The target is a DUF1840 domain-containing protein: MITFKSKAAQDLDVLKDFAVYVLGLVGKQLGERGVITSDELDGAIAKLEDAVSQAKQARAEHAGHFHEDEPDHAHHEVPPSLAQRVAPFLTMLREAKAQNADIHWGF

The starting design is a 77-residue minibinder: SLEELEELKREARSAIERIRRKLGLSDEQYNALISFVRKVKDYDKLEMFIYYLYDALQNPSESTLRKALDYIARVSQ

Co-folded model of the target and the binder:
């Protein structure tokens, strides 16, 4: 379990494998301890948004072949999209940016 | 506790030595970083400093090193 912390946001707890993944998308290594500084936040947000956009495009291409014509989705459960999985972290990045705060982890 | 603070100081000194070996530090830069560790009494300030040190080790650049140096300037009393 990895906890991302910022003075601008509530602590965010995630599984280690997800932390490695999402930090990789924004160009950071998990390491024992780390930080995304306030001046890095715009770049991190842009990289994460780009990854979400690419995943959404790929998913839309596949979805067009399987479920466009199905009339009944009352019991249909869809796996979380990348957008849904990263939303708490993306929100945290945006909150930190709004307050010019760092995000850190590892203690 | 005093024991926890001293353990964290040992970690910080070790990280600074690793930065010196890997990136090189001027005598002035090295002395500033070590002096902060010697003088700091606030556990949370030291903990945040260590985050910046590890960023410099893991993502070495003039920018990441500068951020560690700027931090101690910002929080030193």
């Amino acid at each position: 379990m990895i906890t991302f912390k910022s003075k601008a946001a509530q602590d965010l707890d995630v599984l280690k494998d997800f932390a490695v993944y999402v930090l990789g998308l924004v160009g950071k290594q998990l390491g024992e301890r780390g930080v995304i500084t306030s001046d890095e936040l715009d770049g991190a947000i842009a990289k994460l948004e780009d990854a979400v956009s690419q995943a959404k495009q790929a998913r839309a291409e596949h979805a067009g072949h399987f479920h466009e014509d199905e009339p009944d989705h009352a019991h249909h459960e869809v796996p979380p999209s990348l957008a849904q999985r990263v939303a708490p972290f993306l929100t945290m990045l945006r909150e930190a940016k709004a307050q010019n705060a760092d995000i850190h982890w590892g203690f | 506790s005093l024991e926890e603070l001293e353990e964290l100081k040992r970690e910080a000194r070790s990280a600074i030595e690793r930065i010196r070996r890997k990136l090189g530090l001027s005598d002035e830069q090295y002395n500033a970083l070590i002096s902060f560790v010697r003088k700091v009494k606030d556990y949370d300030k030291l903990e945040m400093f260590i985050y910046y040190l590890y960023d410099a080790l893991q993502n070495p650049s003039e920018s990441t090193l500068r951020k560690a140096l700027d931090y101690i300037a910002r929080v030193s009393q």

Every structure and outcome here comes from computational prediction rather than from measurement.

What does p.Glu47Phe do to the binder's predicted binding? It impairs it. The mutation replaces an acid in the binder's third helix with an aromatic ring. Neither the starting design nor the mutant can be placed reliably on the target, so no contact explains the loss. The starting design remains the baseline, the best design so far, on which each mutant is built.

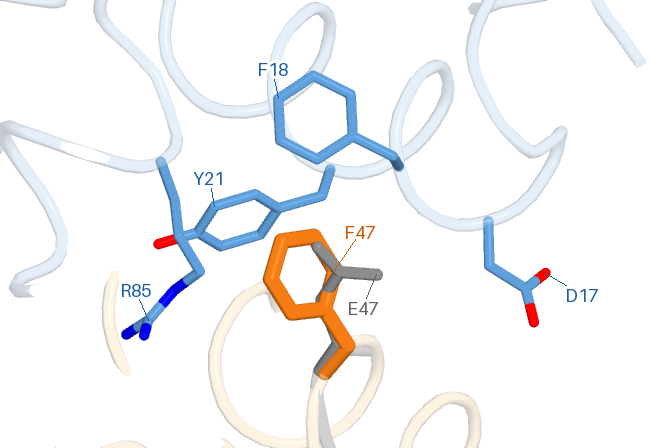
Binder p.Glu47Phe (old side chain gray, new orange) with target Asp17, Phe18, Tyr21 and Arg85 (blue), the old binder laid onto the new pose. Only one of the repeated predictions is pictured each time, with dashes for its possible hydrogen bonds; only those that persist from model to model count as bonds in the text.

Should the p.Met48Asn mutant be considered a downgrade from the baseline? Yes, a predicted downgrade. A flexible, nonpolar side chain in the third helix becomes a short amide. Asparagine generally suits helices less well than methionine, which may matter, but the binding pose is uncertain before and after.

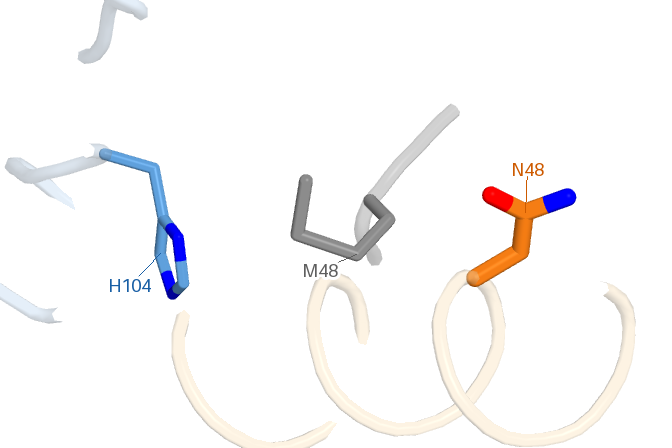
Binder p.Met48Asn with target His104.

How should the p.Met48Lys mutant rank against the baseline in binding the target? Below it, by prediction. Lysine keeps a long, helix-friendly chain but adds a charge, and the pose stays unresolved. Since asparagine also loses, this position may prefer something nonpolar. The binder keeps Met48.

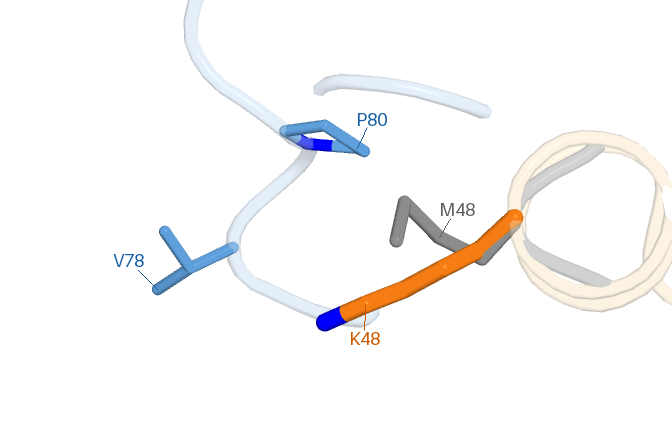
Binder p.Met48Lys with target Val78 and Pro80, the old binder laid onto the new pose.

Should p.Tyr54Gln be avoided? Yes, predicted binding drops. Glutamine can still form hydrogen bonds from this third-helix position, but it lacks tyrosine's broad ring. Lost packing surface is a possible cause, though neither design has a dependable pose to confirm it.

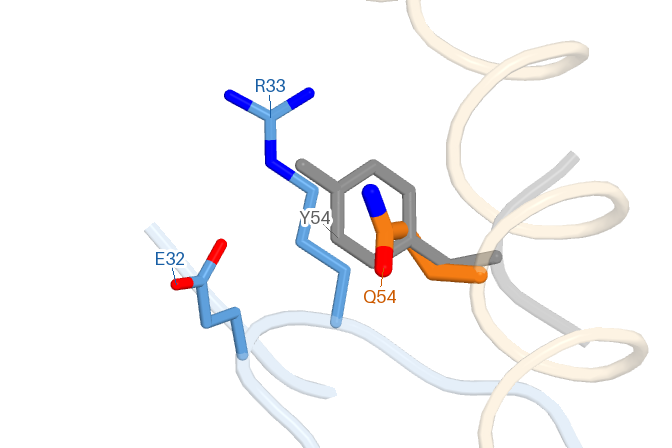
Binder p.Tyr54Gln with target Glu32 and Arg33.

How does p.Glu47Leu affect binding? It is predicted to impair it. Leucine removes a negative charge from the third helix and is itself a good helix former, yet the binder still finds no clear place on the target. The mutation is dropped.

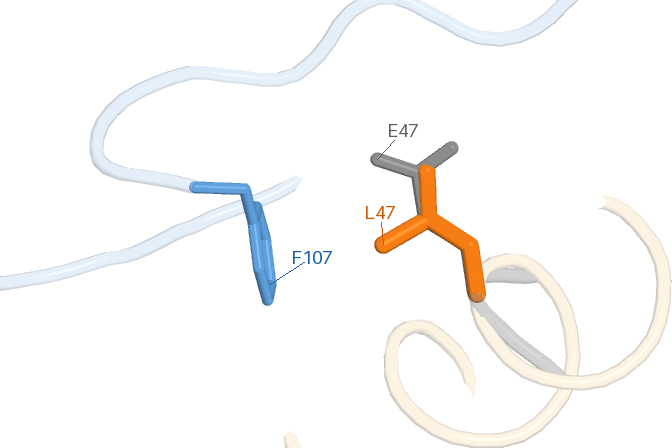
Binder p.Glu47Leu with target Phe107, the old binder laid onto the new pose.

Is the p.Gln58Arg mutant a step down from the baseline? Yes, the prediction makes it a step down. A neutral amide at the end of the third helix becomes a longer, positively charged side chain. With both poses uncertain, contacts cannot tell us whether size or charge is responsible.

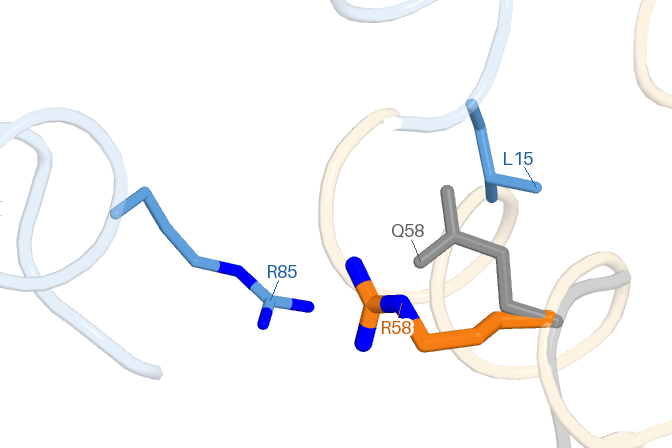
Binder p.Gln58Arg with target Leu15 and Arg85, the old binder laid onto the new pose.

Where does the p.Glu47Val mutant stand against the baseline in predicted binding? Below it. Valine is small and branched close to the backbone, and it leaves the pose unsettled. Three nonpolar residues of different shapes have now lost to glutamate, suggesting that hydrophobicity alone does not serve binder position 47.

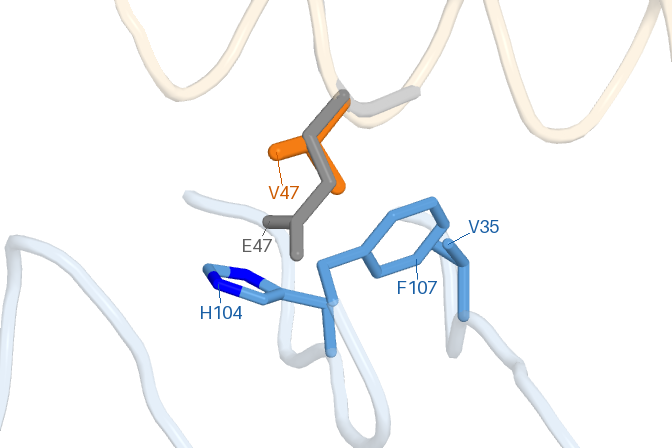
Binder p.Glu47Val with target Val35, His104 and Phe107, the old binder laid onto the new pose.

Is p.Tyr51Phe a mutation to avoid? Yes, binding is expected to drop. The ring in the third helix stays and only its hydroxyl goes. That hints at a useful polar interaction, although neither design is placed firmly enough to identify a partner.

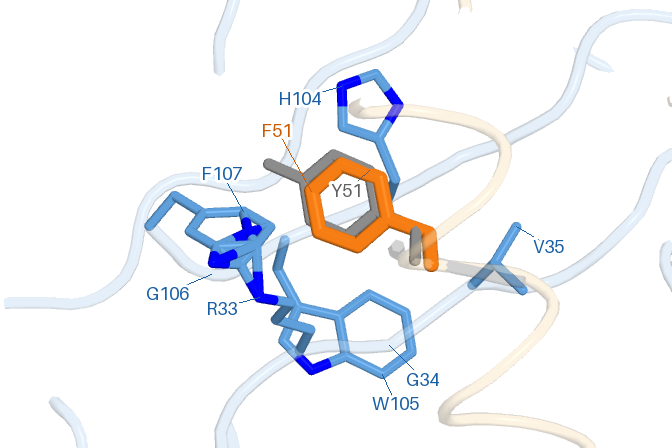
Binder p.Tyr51Phe with target residues including Arg33, Val35, His104 and Phe107.

What does p.Asp55His do to modelled binding? It weakens it. A small acid in the third helix gives way to a larger, mostly neutral ring. There are no trustworthy contacts to compare, so the cause stays open, and the binder retains Asp55.

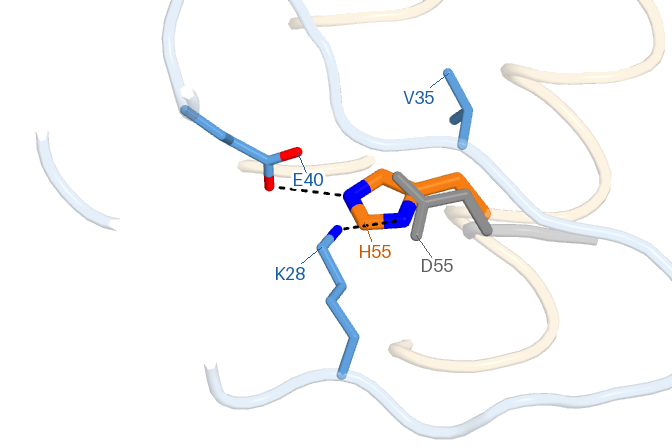
Binder p.Asp55His with target Lys28, Val35 and Glu40.

Does the p.Tyr54Asp mutant count as a downgrade? Yes, a computed downgrade, again without a reliable pose. Aspartate and glutamine both remove the ring at binder position 54 and both lose, so the missing aromatic surface is a simpler inference than the added charge. The starting design is still the baseline.

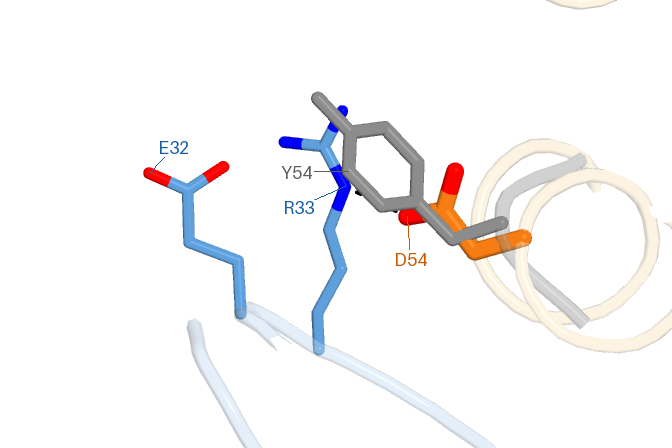
Binder p.Tyr54Asp with target Glu32 and Arg33.

How should the p.Glu47Arg mutant rank against the baseline? Above it in predicted binding. With glutamate the binder has no settled pose, whereas with arginine it has one, in which binder Arg47 lies against target Phe107, the last residue of that chain. Arginine offers a long stem and a flat, positive tip, both suited to an aromatic neighbour. That combination may be what glutamate, phenylalanine, leucine and valine lack. This mutant becomes the baseline.

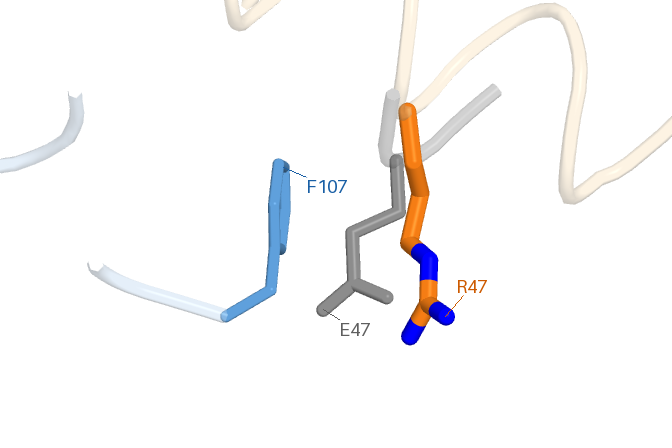
Binder p.Glu47Arg with target Phe107.

Should p.Asp55His be avoided on this new baseline? Yes, predicted binding drops sharply. Binder Asp55 forms a salt bridge with target Lys28 and rests against Val35, though it also sits near the like charge of target Glu40. Histidine would ease that repulsion but give up the bridge, and the mutant has no dependable pose. Its loss on both backgrounds suggests that the small acid is worth more than it costs.

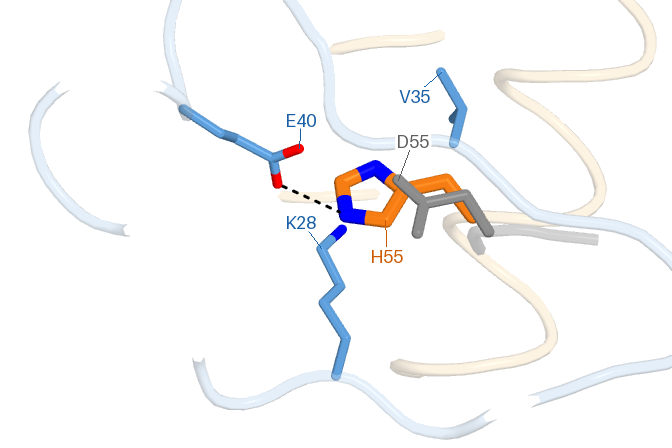
Binder p.Asp55His with target Lys28, Val35 and Glu40.

What effect does p.Arg47Ile have on binding? It is predicted to impair it greatly. The arginine that meets target Phe107 becomes a shorter, branched hydrocarbon, and the pose turns uncertain. As with the other nonpolar residues tried here, an oily side chain appears insufficient, even opposite a phenyl ring.

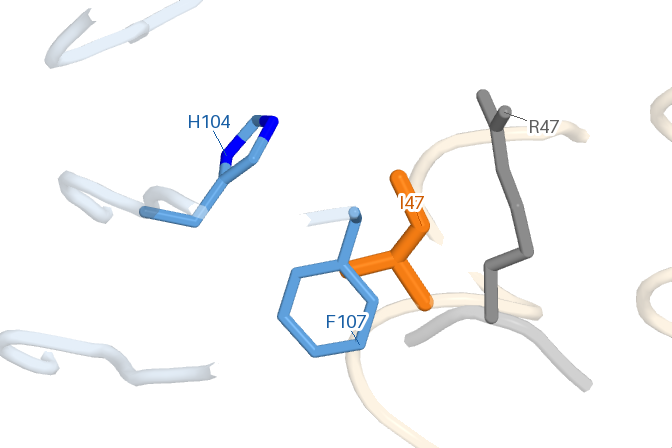
Binder p.Arg47Ile with target His104 and Phe107.

Should we regard the p.Arg47Asp mutant as a downgrade? Yes, a large one by prediction. The baseline's contact with target Phe107 gives way to an unresolved pose. Aspartate brings back the starting design's negative charge on an even shorter chain, which fits a need for reach, positive charge or both. Arg47 stays in the binder.

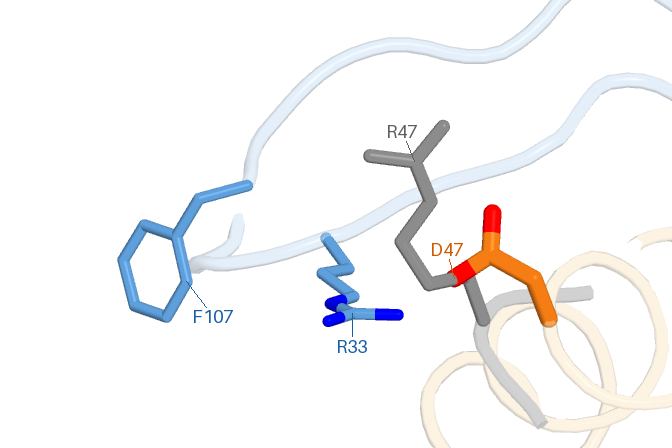
Binder p.Arg47Asp with target Arg33 and Phe107.

Where does the p.Tyr51Asp mutant rank in computed binding? Far below the baseline. Binder Tyr51 nestles against target Arg33, Val35, His104 and Phe107 and hydrogen-bonds to His104, linking two separate stretches of the target chain. Aspartate is probably too small to span them, and the mutant cannot be placed with confidence. The earlier loss with phenylalanine suggests that the hydroxyl matters along with the ring.

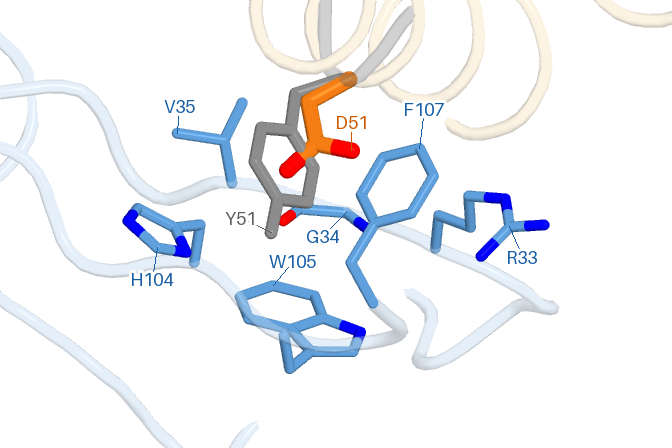
Binder p.Tyr51Asp, laid onto the earlier design's pose, with target residues including Arg33, Val35, His104 and Phe107.

Should p.Leu8Gln be avoided? Yes, expected binding falls steeply. From the binder's first helix, Leu8 presses against target Phe107, the same residue that binder Arg47 and Tyr51 touch. With glutamine, no clear pose remains. A polar amide is probably a poor cover for that ring, and the baseline keeps its leucine.

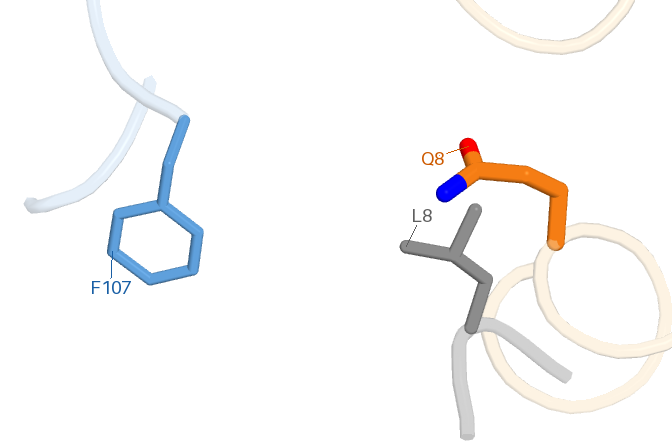
Binder p.Leu8Gln with target Phe107.

What does p.Gln58Asn do to predicted binding? It enhances it greatly. At the end of the third helix, binder Gln58 makes a backbone hydrogen bond to target Gln29, lies against Gly31 and hydrogen-bonds to the backbone of Glu32 and Arg33. Asparagine, one methylene shorter, only grazes these residues, so the contacts do not explain the gain. Perhaps a shorter side chain lets the binder settle better against this target loop, which would also fit the loss with the longer arginine. The mutation joins p.Glu47Arg in the baseline.

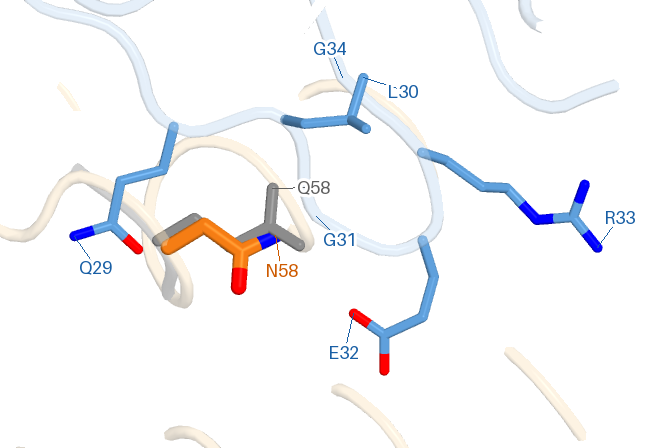
Binder p.Gln58Asn with the target stretch from Gln29 to Gly34.

Is the p.Ala15Val mutant a downgrade from that baseline? No, a predicted upgrade. Neither alanine nor valine at this first-helix position keeps a consistent contact with the target, so the benefit is presumably indirect. The extra bulk might improve packing between the binder's own helices, but that is conjecture. The mutation is carried forward.

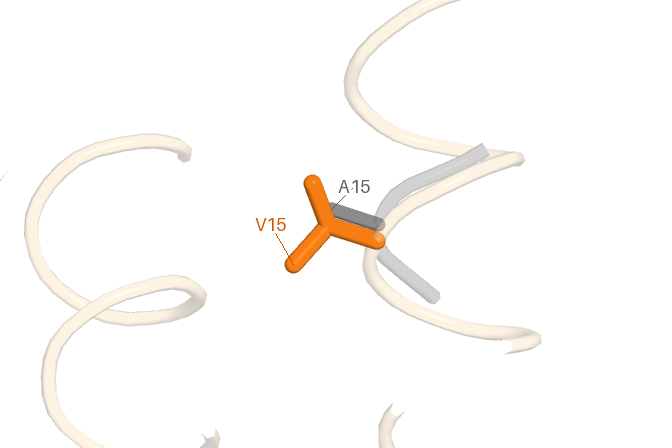
Binder p.Ala15Val, with no target residue close enough to be drawn.

How should the p.Glu11Phe mutant rank against the baseline? Far below it in modelled binding. Binder Glu11, in the first helix, forms a salt bridge with target Arg33. A phenyl ring can in principle stack on arginine, but this mutant loses its reliable pose, suggesting that the charge pairing is what counts here. The binder keeps Glu11.

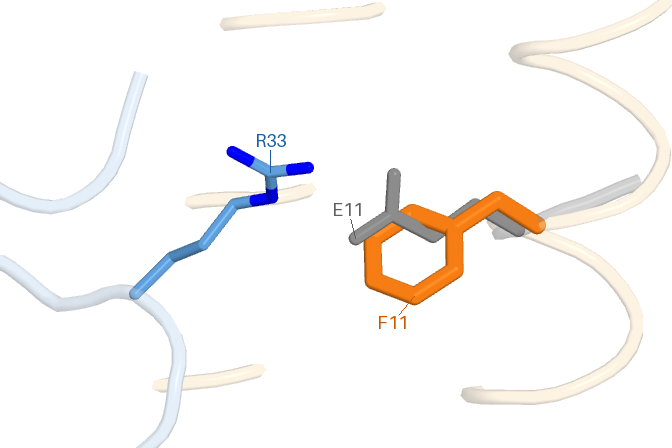
Binder p.Glu11Phe, laid onto the earlier design's pose, with target Arg33.

The best design overall combines p.Ala15Val, p.Glu47Arg and p.Gln58Asn. It ranks far above the starting design, and its interface is predicted with confidence.

Its sequence is: SLEELEELKREARSVIERIRRKLGLSDEQYNALISFVRKVKDYDKLRMFIYYLYDALNNPSESTLRKALDYIARVSQ

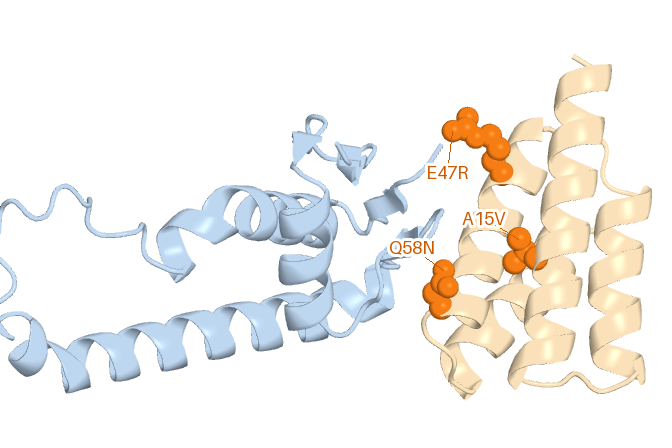
The whole final complex, with the target pale blue, the binder pale orange and the side chains that differ from the start as orange spheres.

Against this target, the predictions favor a binder that surrounds target Phe107 with nonpolar Leu8 and Ile50, a long, positive Arg47 and an aromatic Tyr51. That tyrosine also covers target Arg33, Gly34, Val35 and His104, and hydrogen-bonds to the histidine. A ring is preferred at binder position 54 as well, where tyrosine lies against target Glu32 and Arg33.

They also favor matched charges around this patch, with binder Glu11 facing target Arg33 and binder Asp55 facing target Lys28. In the final model, binder Arg18 pairs with target Glu32, and binder Lys67 pairs with target Asp39 and Glu40 while hydrogen-bonding to Thr37. Binder Tyr52 touches that same threonine, and binder Asn59 meets target Lys28 and the backbone of Gln29, though no mutant tests these last four binder positions. A short amide at binder position 58 and valine at 15 are preferred despite making little or no steady contact.

The predictions argue against acids or purely nonpolar residues at binder position 47, polar replacements for Leu8 or Met48, and arginine at 58. They likewise disfavor removing the ring of Tyr51 or Tyr54, the hydroxyl of Tyr51, or the acids at positions 11 and 55.